Interviewer: The target is the DNA-binding protein HB1 from Micrococcales: MNRTELVQAVAGKADLSNSVADAALKAFQEVLVEQLGAGEAVTIPGLFAIARAERSARTGVNPQTGEKLEIPAGFRVKLTAGSALKRAVSN

The starting nanobody is: QVQLQESGGGLVQAGGSLRLSCVASGRDLFALLDVWFRQAPGKERKFVAAIILTKTLYAESVKGRFTISRDNAKNTVHLQMNSLKPEDTAVYYCHSLFLGFFGAYWGKGTQVTVSS

Modelled complex:
Amino acid sequence: MNRTELVQAVAGKADLSNSVADAALKAFQEVLVEQLGAGEAVTIPGLFAIARAERSARTGVNPQTGEKLEIPAGFRVKLTAGSALKRAVSN
Amino acid sequence: QVQLQESGGGLVQAGGSLRLSCVASGRDLFALLDVWFRQAPGKERKFVAAIILTKTLYAESVKGRFTISRDNAKNTVHLQMNSLKPEDTAVYYCHSLFLGFFGAYWGKGTQVTVSS
């Protein structure tokens, strides 16, 4: 299912026009991106939680030289499935 | 099950204001989308305003006059209607889509009548 098909499916399930459903999915994406960029989590009970997670600074090894190097702290996206999704795939 | 209940309709003179509310009954609700529609007698339901998480969208005919907002603590969406015109006369319906364990729901409607 691509984005266009998702818009049509959401519009059908929600009794909305394709235009309003498209605006809703666009706004959803924008809000998720904004919240994670600000370091805020988004939790949707039953569906998922998504957050910016820290990756600790650590010492690594340069695979070409064998020398120790510092790998600075960073960020990653963490997504955790909610119970409705877990239940949907269990059998 | 979720039930939506509108309130705040009534009779108002042109140029006046009304504030509609739509309260969702239920727990652990996550509202993705709240929409106000309106329906004049003999006409199809028309989009008025939507709030999608924190973003708002308005029909051209109400921009600058109506403001949609949501109070998540009370599971309530509001429509502040200012500078009302006779053409705003309609039954106003809330329509809400909840994510997770819930679906899409319609309220019963509230009458707004704007006299000239």

Where do they meet?

Designer: Mostly along the target's helices. The nanobody's CDR2 covers target A23, A24, A27, F28 and V31, with a salt bridge to E30. CDR1 and CDR3 reach target F28 and the stretch around I44, while binder H95 and W106 hydrogen-bond to target A14 and D15, respectively. Numbering is sequential along each chain, not an antibody scheme. All structures and shifts in binding are computed predictions, unconfirmed by measurement.

Interviewer: What does V35W+I52W+K55I do in the nanobody?

Designer: V35 grazes target L16, I52 rests on target A23, A24 and A27, and K55 touches target A27 and pairs with E30. The design is predicted to weaken binding greatly. No reliable pose emerges, so crowding by the tryptophans and loss of the charge pair are only possible explanations.

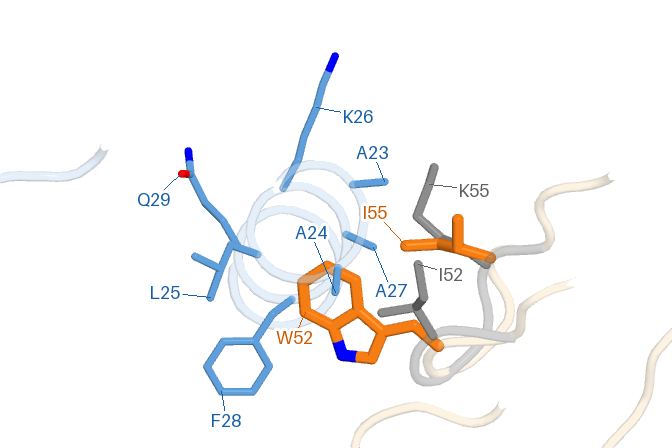
I52W and K55I overlaid on the parent pose near target A23 to Q29, with old side chains gray, new ones orange and target residues blue. Throughout, dashed lines are the polar contacts of just the one model drawn; the text counts only contacts that most of the models share.

Interviewer: And G103K?

Designer: G103 has no lasting contact with the target. Lysine here is predicted to weaken binding, and the pose becomes uncertain. CDR3 may need glycine's flexibility or small size.

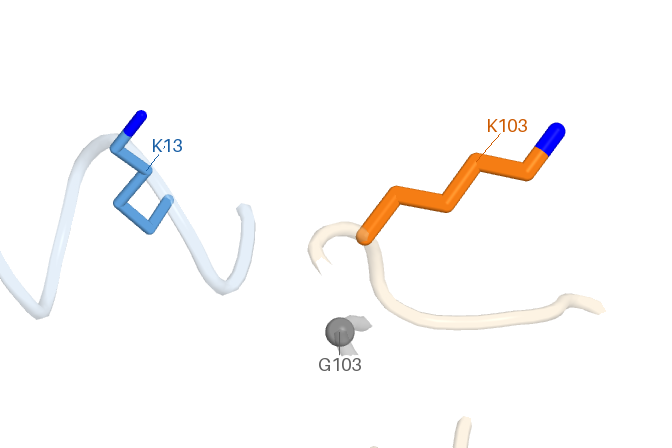
G103K beside target K13.

Interviewer: What about F30W+K55F+G100I?

Designer: F30 lies against target I44, K55 meets target A27 and E30, and G100 skims target I44 to L47. Binding is predicted to weaken. Without a dependable pose, I cannot tell which change is responsible.

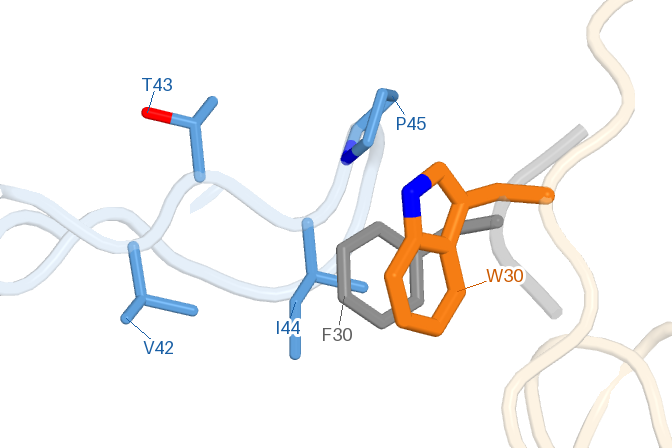
F30W overlaid on the parent pose near target V42 to P45.

Interviewer: How does L32V+L53Y fare?

Designer: Both leucines touch target F28, and L53 also reaches target V31. The pair is predicted to weaken binding. The complex is poorly defined, though a shorter side chain and a larger, more polar one could each disturb this hydrophobic patch.

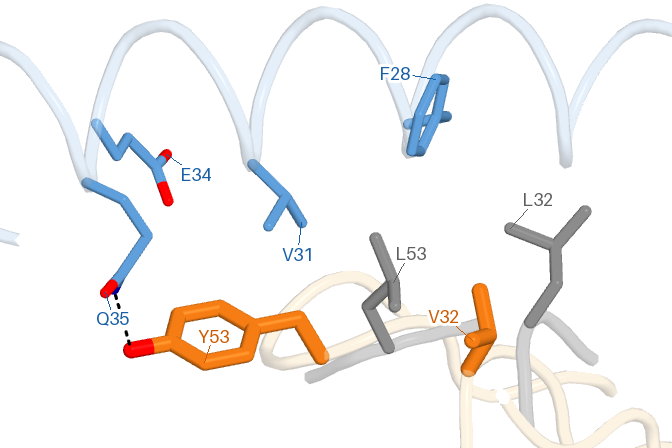
L53Y and L32V with target F28, V31, E34 and Q35.

Interviewer: And L33V+K55F?

Designer: L33 sits on target L16, and K55 on target A27 and E30. This is predicted to weaken binding sharply, again with no trustworthy pose. Every design replacing K55 has lost ground, which suggests its salt bridge helps, although it never changes alone.

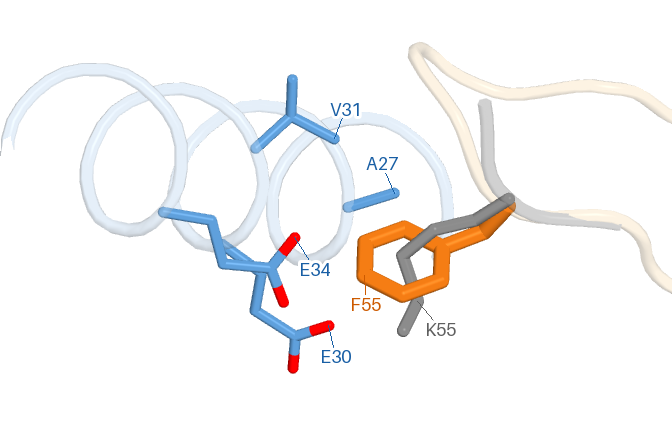
K55F overlaid on the parent pose near target A27, E30, V31 and E34.

Interviewer: What happens with T56G+L57I+L97F?

Designer: T56 and L57 make no persistent contact, while L97 touches target A14. The design is predicted to strengthen binding and becomes the parent sequence. I57 settles on target A23 and A24, whereas G56 and F97 have no steady partner. Binder I52 trades target A23 for F28, and binder L32 and L33 release target F28 and L16. CDR2 may fit the helix better, but no single change can take the credit.

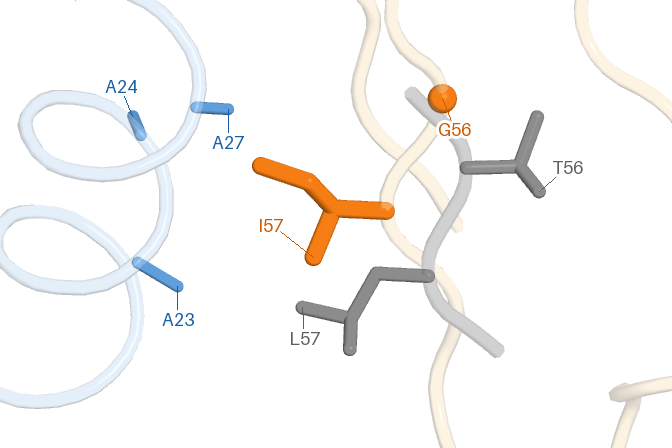
L57I and T56G near target A23, A24 and A27.

Interviewer: From that parent, what does F30M+T54L+A104W do?

Designer: F30 covers target I44 and P45, T54 brushes target V31, and A104 grazes target K13 and A14. The prediction is weaker binding. M30 keeps only target P45, and L54 finds no partner. W104 lies on target K13 and A14, hydrogen-bonding to the K13 backbone, and other contacts appear elsewhere. However, binder K55 loses its salt bridge, which may outweigh those gains.

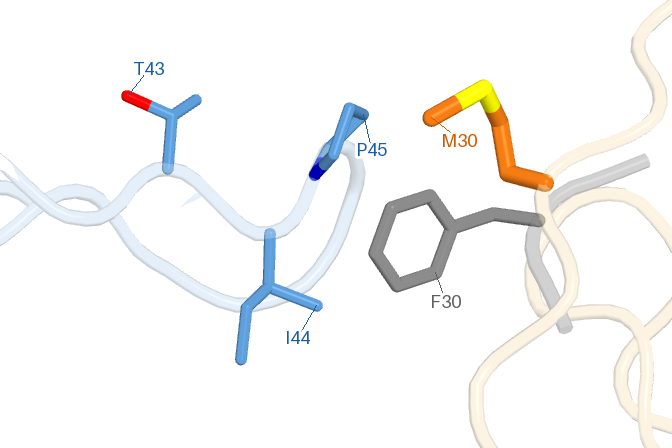
F30M near target T43, I44 and P45.

Interviewer: And F30Y+H95Y?

Designer: F30 rests on target I44 and P45, and H95 hydrogen-bonds to the backbone of target A14. These changes are predicted to weaken binding. The tyrosines preserve those interactions, and Y95 adds packing against target A14, so the contacts do not explain the decline.

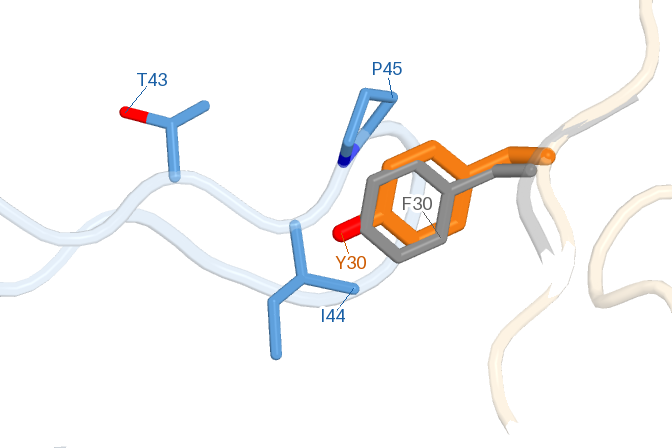
F30Y near target T43, I44 and P45.

Interviewer: What about T54Y+G100E+F102L?

Designer: T54 just reaches target V31, while G100 and F102 have no stable contacts. The combination is predicted to strengthen binding, and all three changes enter the parent sequence. None of the new residues holds the target steadily in this model. Binder I57 gains target A27 and binder I52 loses target A24, which leaves the cause unclear.

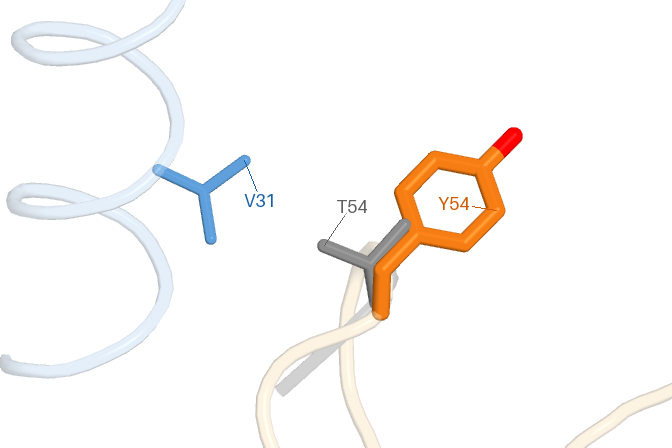
T54Y beside target V31.

Interviewer: How does F30W+L32F+Y54I compare?

Designer: F30 touches target I44 and P45, L32 grazes target I44, and Y54 has no regular partner. Predicted binding is essentially unchanged, so the parent sequence stays. W30 keeps both contacts, F32 meets target F28 and I44, I54 reaches target V31, and binder I52 regains target A24. More hydrophobic contact does not automatically make a better design.

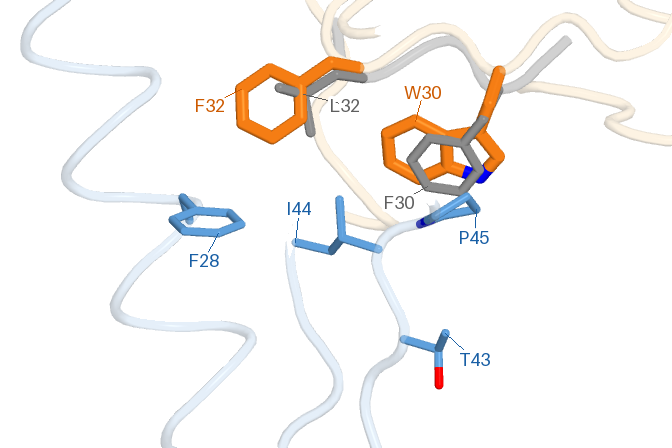
F30W and L32F with target F28, T43, I44 and P45.

Interviewer: And L53F+I57F+A104F?

Designer: L53 contacts target F28 and V31, I57 spans target A23, A24 and A27, and A104 touches target A14. The design is predicted to weaken binding. All those contacts survive, with F53 adding target V42 and I44, and F104 adding target K13. The rings may fit less comfortably, but the contacts themselves show no cause.

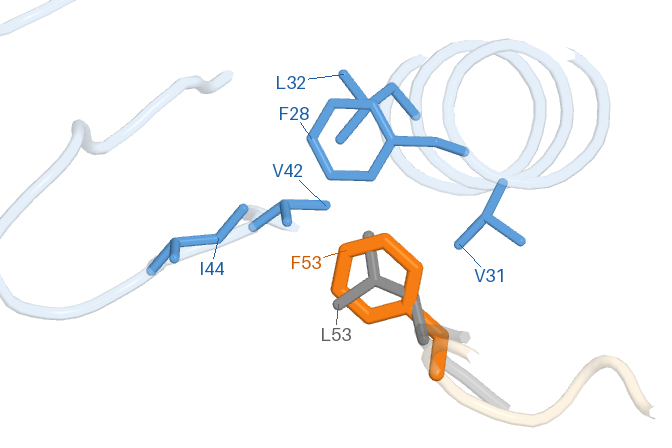
L53F among target F28, V31, L32, V42 and I44.

Interviewer: What does L32F+F101P do?

Designer: L32 lightly touches target I44, and F101 has no steady contact in this parent. The pair is predicted to strengthen binding and is carried forward. F32 meets target F28, while P101 stays unengaged. Binder L33 gains target A24 as binder I57 loses it, and binder H95 gains target L16. Aromatic packing, a stiffer CDR3 or both could be responsible.

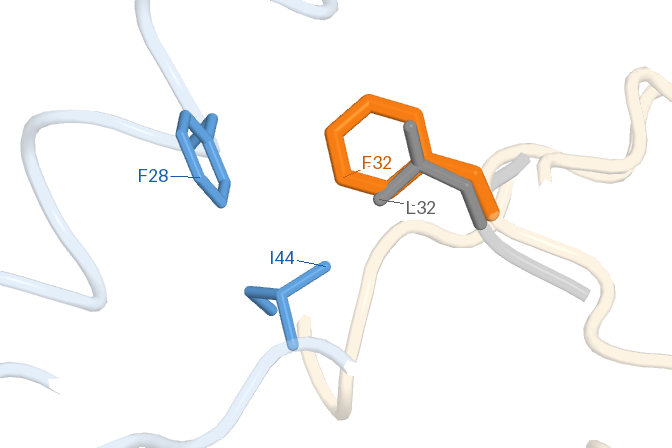
L32F near target F28 and I44.

Interviewer: And H95I alone?

Designer: H95 hydrogen-bonds to the backbone of target A14 and lies against D15 and L16. Isoleucine is predicted to weaken binding severely, leaving no reliable pose. Its side chain cannot form that bond, so a polar anchor is probably lost.

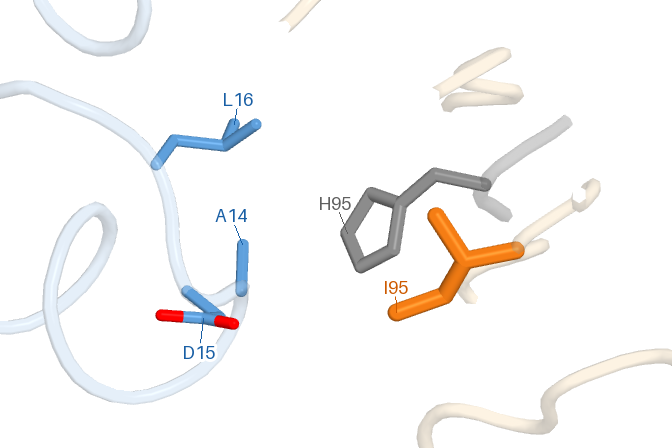
H95I beside target A14, D15 and L16.

Interviewer: What about I52F+L99W?

Designer: I52 sits on target A27 and F28, and L99 skims target I44 and L47. Much weaker binding is predicted. F52 retains its partners and W99 presses on target I44 and L47, but the rest of CDR2 suffers. Binder L53 loses target F28, binder I57 loses target A27, and binder Y54 loses a hydrogen bond it makes to target Q35 in the parent. The added bulk may push the loop off the helix.

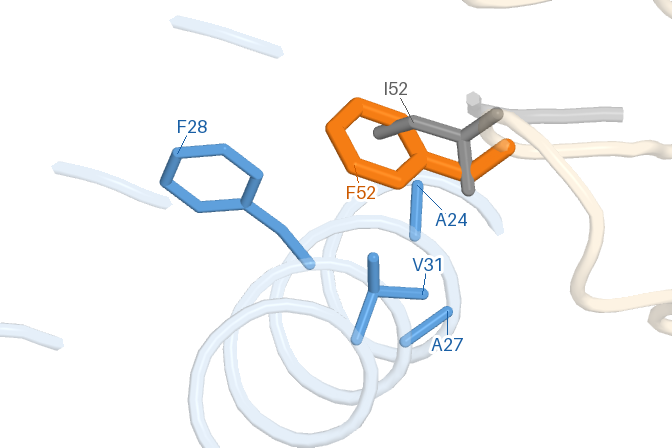
I52F with target A24, A27, F28 and V31.

Interviewer: How does F30S fare?

Designer: F30 still covers target I44 and P45. Serine is predicted to strengthen binding and joins the parent sequence. S30 makes no lasting contact, but binder L102 gains target K13. Removing the ring may let the other loops settle better, although the contacts show little of how.

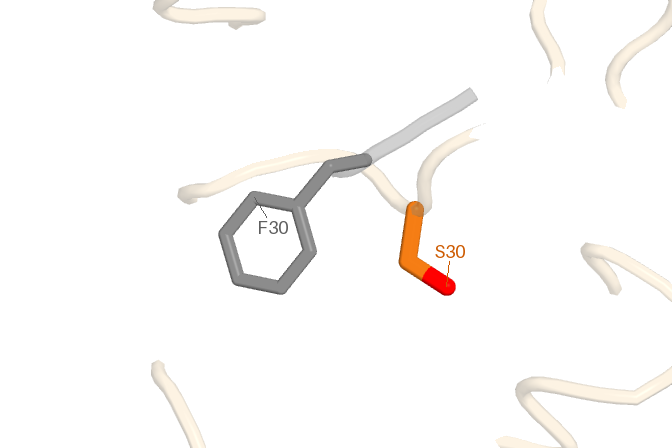
F30S, with the earlier binder overlaid on the new pose and no target residue near enough to draw.

Interviewer: And F97W+E100T?

Designer: F97 lies on target K13 and A14, and E100 now forms a salt bridge with target R87. This is predicted to weaken binding greatly. W97 keeps its contacts, but T100 has none, and binder H95, L102 and A104 lose target L16, K13 and A14, respectively. The missing charge or the larger ring could unsettle CDR3.

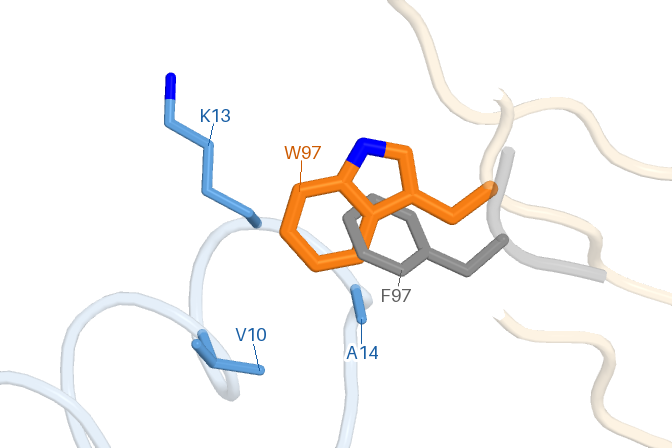
F97W near target V10, K13 and A14.

Interviewer: What happens with L29M+H95V+E100T?

Designer: L29 touches target P45, H95 engages target A14 to L16, and E100 pairs with target R87. Binding is predicted to weaken markedly. M29 and V95 have no steady contacts, while T100 hydrogen-bonds to the backbone of target P45 and touches G46. Binder F97 and A104 also lose target K13 and A14, respectively. Giving up both the histidine's hydrogen bond and the salt bridge is a plausible cause.

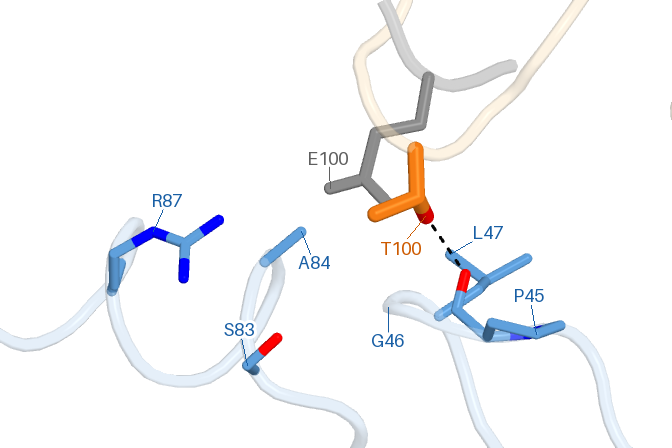
E100T with target P45, G46, L47, S83, A84 and R87.

Interviewer: Which design is best overall?

Designer: The one carrying F30S+L32F+T54Y+T56G+L57I+L97F+G100E+F101P+F102L. Its interface is confidently modelled, and it is predicted to bind far more strongly than the starting nanobody.

Its sequence is: QVQLQESGGGLVQAGGSLRLSCVASGRDLSAFLDVWFRQAPGKERKFVAAIILYKGIYAESVKGRFTISRDNAKNTVHLQMNSLKPEDTAVYYCHSFFLEPLGAYWGKGTQVTVSS

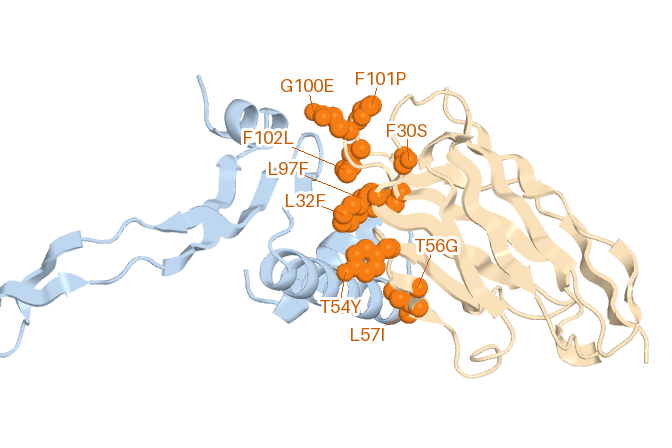
The final complex, with the target pale blue, the binder pale orange and side chains that differ from the start as orange spheres.

Interviewer: So what does this target want from a binder?

Designer: The predictions favor medium-sized aliphatic residues at binder 52, 53 and 57, covering the hydrophobic helix face from target A23 to V31, with binder F32 against target F28 and I44. Polar contacts border that patch: binder K55 pairs with target E30, and binder Y54 hydrogen-bonds to target E34 and Q35.

Around target K13 to L16, they favor binder H95 and W106 for hydrogen bonds, with binder F97, L102 and A104 packing alongside. They also favor an acidic binder residue at 100 facing target R87, serine over phenylalanine at binder 30, and glycine over lysine at binder 103.

They disfavor aliphatic replacements for binder H95, removal of either salt bridge, and aromatic bulk at binder 52, 53 or 57, though the latter two lessons rest on combined changes. Preserving the fit and the polar anchors appears to matter more than adding contacts.